Tuning a nanobody against a sigma factor domain

The target is an RNA polymerase sigma factor 70 region 4 type 2 domain-containing protein from an Actinomycetes bacterium.

Target sequence: MVDALWRAIDRLDLDLKLAILLRDVAGFSYSEIGEILEITLPTVKWRIYKAREGVQLALARQGLTPATDDEQAAATG

Starting nanobody, numbered sequentially along the chain: QVQLVESGGGLVRTGGSLRLSCAASGSISGFSRFKWYRQAPGLQREWIATIPSGFPPYYASSVEGRFTGSRENEETVYLYLNNLEPEDTAVYYCEVSVFFSDEGYWGQGTQVTVSS

Folding the sequences together gives this model.
Amino acid sequence: MVDALWRAIDRLDLDLKLAILLRDVAGFSYSEIGEILEITLPTVKWRIYKAREGVQLALARQGLTPATDDEQAAATG
Amino acid sequence: QVQLVESGGGLVRTGGSLRLSCAASGSISGFSRFKWYRQAPGLQREWIATIPSGFPPYYASSVEGRFTGSRENEETVYLYLNNLEPEDTAVYYCEVSVFFSDEGYWGQGTQVTVSS
Repeated sequence: MVDALWRAIDRLDLDLKLAILLRDVAGFSYSEIGEILEITLPTVKWRIYKAREGVQLALARQGLTPATDDEQAAATG
Repeated sequence: QVQLVESGGGLVRTGGSLRLSCAASGSISGFSRFKWYRQAPGLQREWIATIPSGFPPYYASSVEGRFTGSRENEETVYLYLNNLEPEDTAVYYCEVSVFFSDEGYWGQGTQVTVSS
């Protein structure tokens, strides 16, 4: 799980990778990320959205999405 | 529905130590990130530590070297407060978020009082 997460993040373009690492791993606010990366708030939001989309799609292709418990229970059946 | 409870606060003398706990009452699906904050009387809430799943904790400069965060699992973390000073007197809060979510859940806080 964590290994697949790392691979998915690692495959992102650098700008997207930095945004998701700062947001989801480090927990910086969108405005703080804008200050750190010297980009506008709309650009921060867009990069985080695209980064999350890419990572979640990659995890879904491996059956590793953070899905409902029902989907996980069905997979064990 | 996640409910978050801080505990372990109390009254200690200068130079003393405490262990704070932050525990979610329900399961967290995914990777959690816990953050610790404190709020002294009359001051703004201050971030002091972040404990992300799968990454080392990191700290505000004001507490680095004295406070240590650790993780038990996705639902529970600790904050060890060492070499406490009167300036550390505050209500300590934790917040939990899940990766890929912008929602966070806060606890009600635990009081730490450091006397001379």

Every structure and binding outcome here comes from computation, not experiment.

The first mutant, Y58H/D102V, is a large predicted loss and has no reliable bound pose. In the starting design, Y58 in CDR2 rests on target A26 and hydrogen-bonds to its backbone. D102 in CDR3 forms salt bridges with target R23 and R52 and hydrogen-bonds to Y30. Valine offers those polar partners nothing, making it the likelier culprit, though the swaps are not separated.

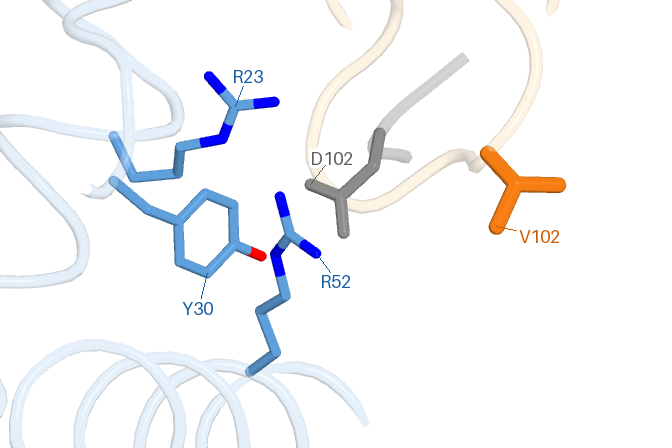
D102V overlaid on the earlier pose near R23, Y30 and R52, with the old side chain gray, the new one orange and target residues blue. Throughout, dashed lines are the polar contacts of just the one model drawn; some don't hold up in repeat predictions, and the text doesn't count them.

R33K/T50D/S101H is strongly disfavored by the calculation, which cannot place it with confidence. R33 in CDR1 normally hydrogen-bonds to the backbone of target R23 and D24. Lysine keeps the charge but lacks arginine's broad, flat hydrogen-bonding tip. T50 only grazes target A26, and S101 grazes D24 and R52, so added charge or bulk there may also interfere.

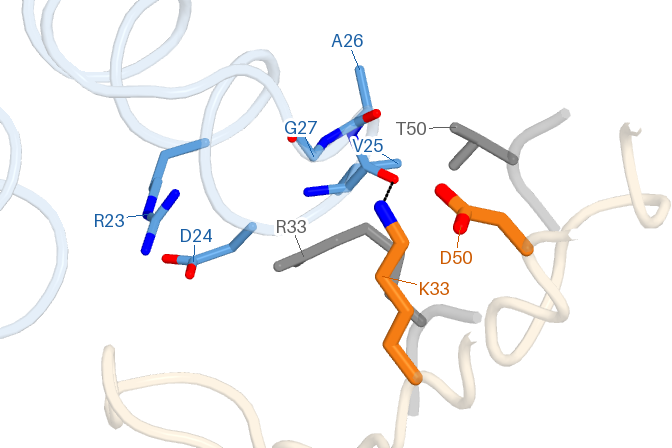
R33K and T50D beside target residues R23 through G27.

With F55E/F99H/D102E comes another large predicted loss and no dependable pose. The binder's F55 lies against target W6, L21 and V25, and its F99 against L5, D24 and V25. Polar replacements probably suit this mostly greasy surface poorly, while glutamate at 102 keeps the charge but changes its reach.

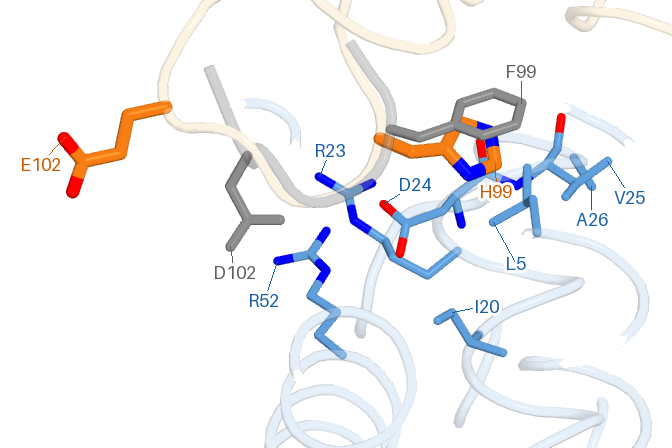
F99H and D102E overlaid on the earlier pose, near target L5, R23, D24, V25 and R52.

I28L/S53T leaves the prediction about level and is not kept. Position 28 in CDR1 has no lasting contact either way, and T53 in CDR2 merely brushes target V2. These mild swaps sit outside the main contacts.

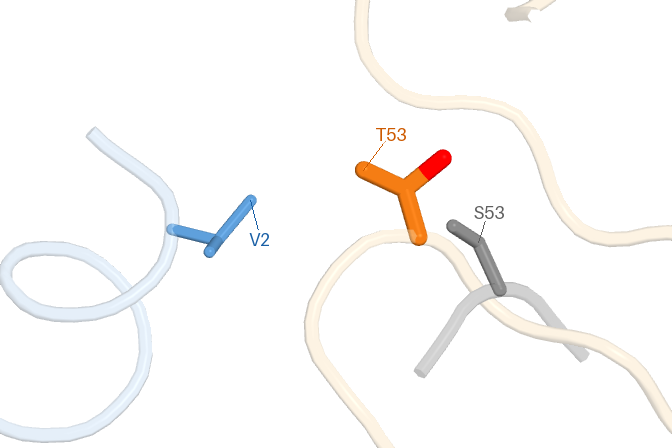
S53T beside target V2.

The calculation is similarly indifferent to S32T/S53T. T53 again skims target V2, and the extra methyl group at CDR1 position 32 finds no partner. The starting sequence remains the working design.

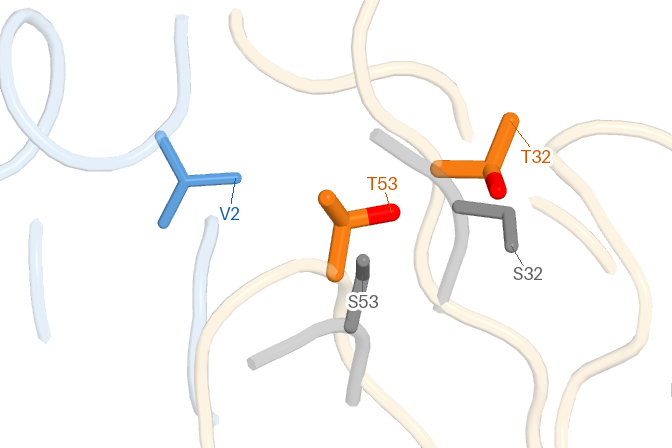
S53T and S32T, shown with target V2.

R33H/P52M is heavily disfavored by the calculation, leaving the binding pose uncertain. Histidine is probably too short to reproduce R33's hydrogen bonds to the target backbone. Meanwhile, methionine replaces a compact proline that sits against target V25 and may help shape CDR2. Either swap could be responsible.

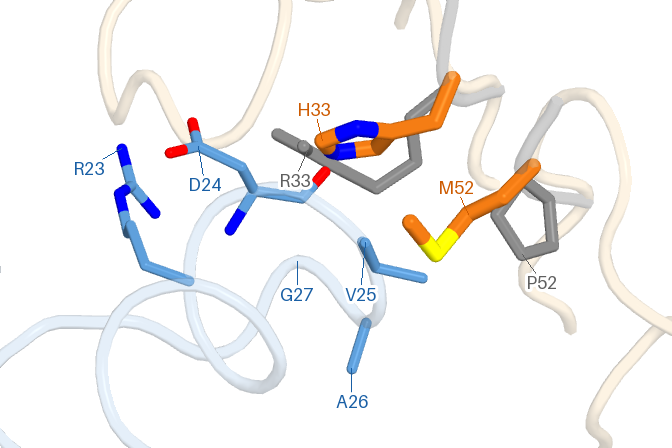
R33H and P52M overlaid on the earlier pose, alongside target R23 through G27.

I28L/G104S brings a predicted gain and becomes the working design. Neither position holds a steady contact before or after, although the binder's K35 now nestles against target G27. Serine in place of glycine might restrain the end of CDR3, but the contacts do not really explain the result.

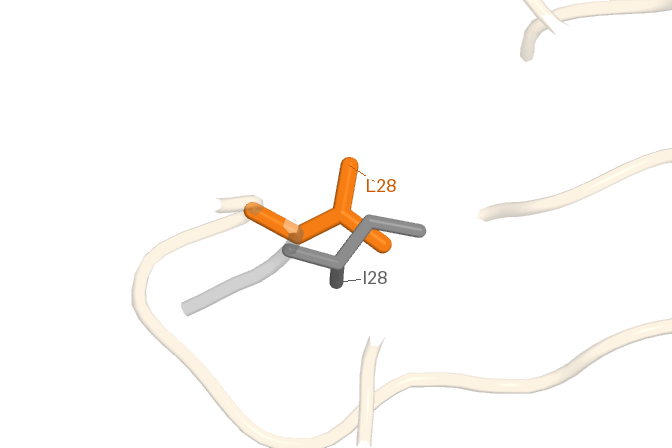
I28L, with no target residue close enough to draw.

For F31R/F99L/D102G, the predicted loss is large, and no trustworthy pose emerges. Arginine puts a charge where F31 in CDR1 covered target V2 and L5. Leucine shrinks F99's hydrophobic face, and glycine removes the acid that paired with target R23 and R52. The blame cannot be divided among them.

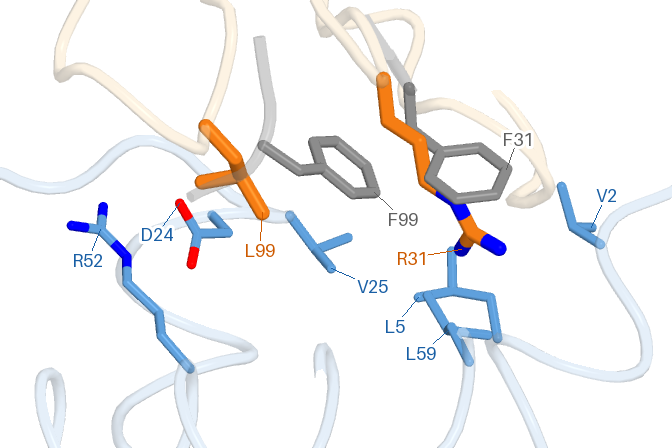
F99L and F31R overlaid on the earlier pose, near target V2, L5, D24, V25 and L59.

S32T/Y58F is favored by the calculation, and both swaps join the working design. F58 still leans on target A26 but has no hydroxyl to bond with its backbone, so that hydrogen bond appears dispensable. T32 makes no steady contact, and the binder's K35 loses its packing against target G27. The contacts leave the gain unexplained.

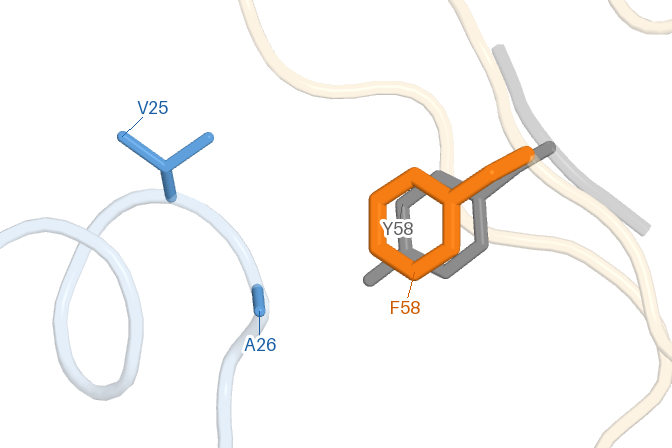
Y58F next to target V25 and A26.

S53I/F100E produces a large predicted loss. F100 in CDR3 had nestled among target I20, D24, R52, V55, Q56 and L59. Glutamate keeps the backbone hydrogen bond to D24, touches R52 and hydrogen-bonds to Q56, but gives up the hydrophobic partners. I53 gains packing and a backbone hydrogen bond with target V25, and the binder's F99 picks up I9, I20 and V55. However, R33 loses its bonds to the target backbone, and F55 loses target L21. The new contacts apparently cannot make up for the disturbed fit.

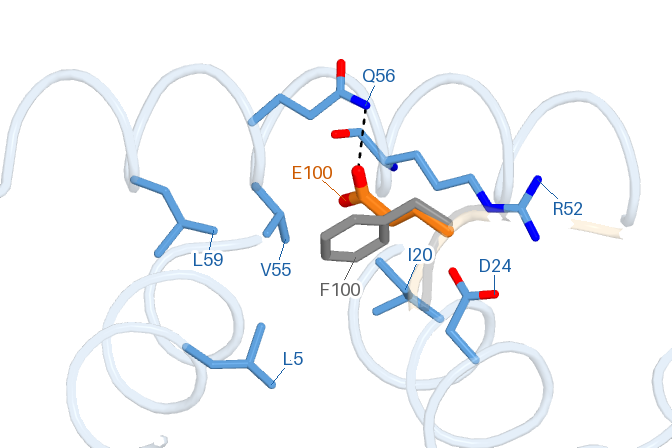
F100E among target I20, D24, R52, V55, Q56 and L59.

The calculation sharply disfavors F58Y/F100H/D102E and finds no convincing pose. Tyrosine at 58 only restores the starting residue, so suspicion falls on CDR3. Histidine is smaller and more polar than the phenylalanine that met target I20, V55 and L59, and a longer acid at 102 may misalign with R23 and R52.

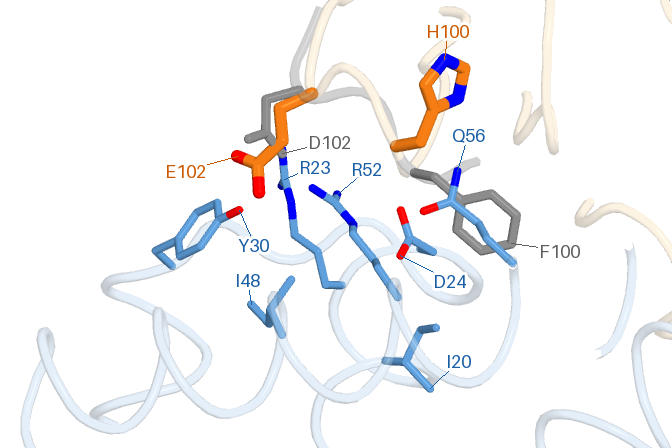
F100H and D102E overlaid on the earlier pose, near target I20, R23, D24, Y30 and R52.

R33S/S53D/D102E is also a large predicted loss, with its placement unresolved. Serine is unlikely to reach the target backbone that R33 bonds to, and aspartate brings charge to a position that skimmed target L5. D102E again travels with other swaps, so its own cost is unknown.

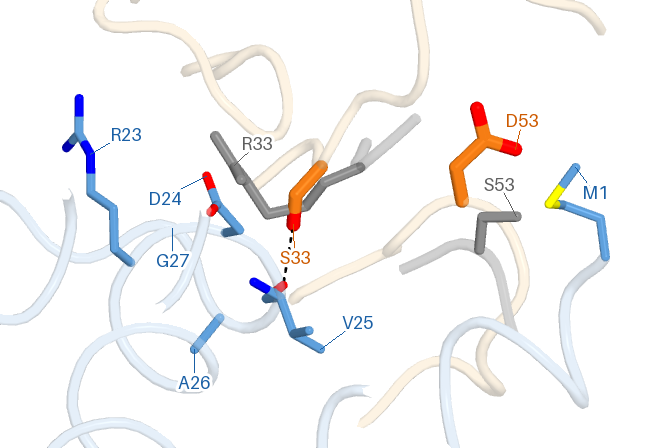
R33S and S53D with target M1 and R23 through G27.

A steep predicted loss follows G54M/F100K, for which no pose is credible. Lysine would bring positive charge into F100's largely hydrophobic site, close to target R52. G54 has no steady contact, but replacing a glycine could strain the CDR2 turn next to the binder's F55.

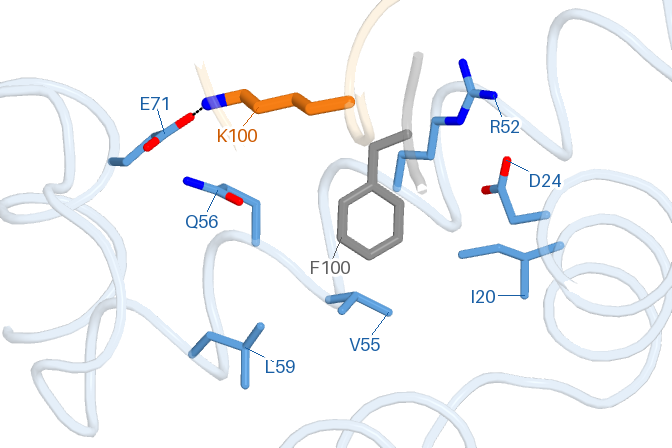
F100K among target I20, D24, R52, V55, Q56 and L59.

G30S/F58H/V98P is a predicted gain, and all three swaps enter the working design. None of the new residues steadily touches the target, and position 58 lets go of A26, as does the binder's R33. Elsewhere, binder F31 reaches target L59, K35 settles back against G27, and the backbone of S101 hydrogen-bonds to R52. Proline at the base of CDR3 or serine in CDR1 may reposition the loops, but no swap is isolated. Histidine's acceptability here also points to D102V as the first mutant's problem.

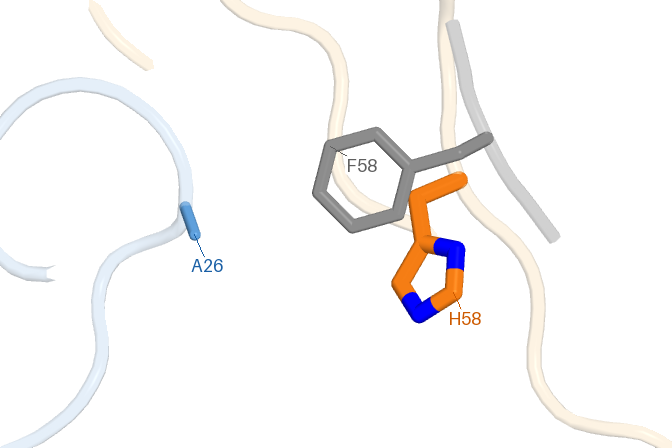
F58H near target A26.

H58F/F99R is strongly disfavored by the calculation and lacks a reliable pose. Phenylalanine at 58 served in a previous working design, so F99R is the likelier cause. Although target D24 is nearby, arginine is probably a poor substitute for a ring lying on L5 and V25.

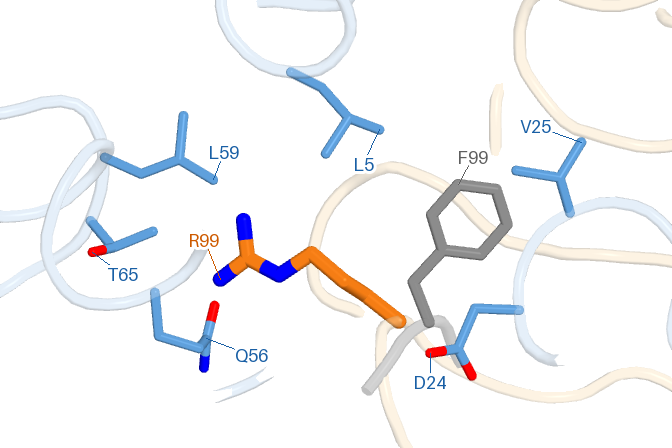
F99R near target L5, D24, V25, Q56 and L59.

R33E/D102Y gives a large predicted loss, again without a well-defined complex. Glutamate removes the like-charge pairing of R33 with target R23, but it cannot donate hydrogen bonds to the backbone and sits near acidic D24. Tyrosine at 102 forfeits the salt bridges to target R23 and R52.

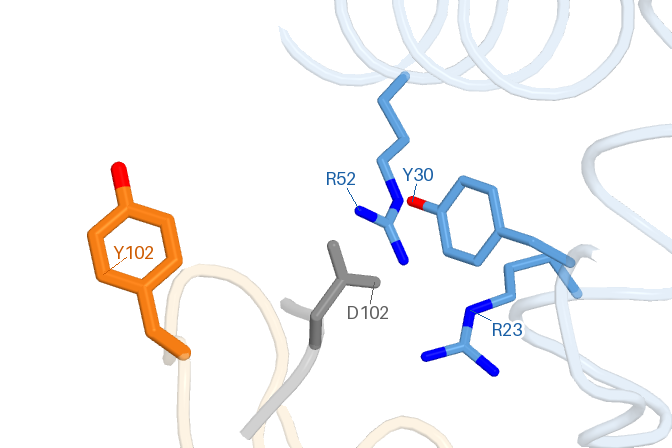
D102Y overlaid on the earlier pose, beside target R23, Y30 and R52.

The best design overall carries I28L/G30S/S32T/Y58H/V98P/G104S. It is a large predicted gain over the start, with a confidently modelled interface.

Final sequence: QVQLVESGGGLVRTGGSLRLSCAASGSLSSFTRFKWYRQAPGLQREWIATIPSGFPPHYASSVEGRFTGSRENEETVYLYLNNLEPEDTAVYYCEVSPFFSDESYWGQGTQVTVSS

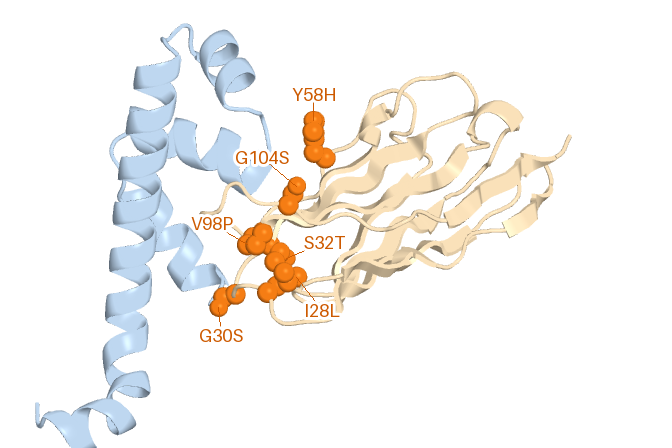
The final complex, with the target pale blue, the binder pale orange and side chains that differ from the start as orange spheres.

For this target, the predictions favor aromatic, hydrophobic side chains over its nonpolar surface. The binder's F31 covers target M1, V2, L5 and L59, while F55 covers W6, I9, L21 and V25. F99 lies on L5, D24 and V25, P52 on V25, and F100 among I20, R52, V55, Q56 and L59.

At the polar edge, they favor long hydrogen-bond donors, with binder R33 reaching the backbone of target R23 and D24, and K35 that of G27. A short acid at binder position 102 suits target R23, R52 and Y30.

The predictions argue against putting charged or polar residues in place of those phenylalanines, or replacing R33 or D102 even conservatively, though these swaps were only tried in combination. The room for predicted gains lies around that core, at position 58 and at loop positions that make no steady contact with the target.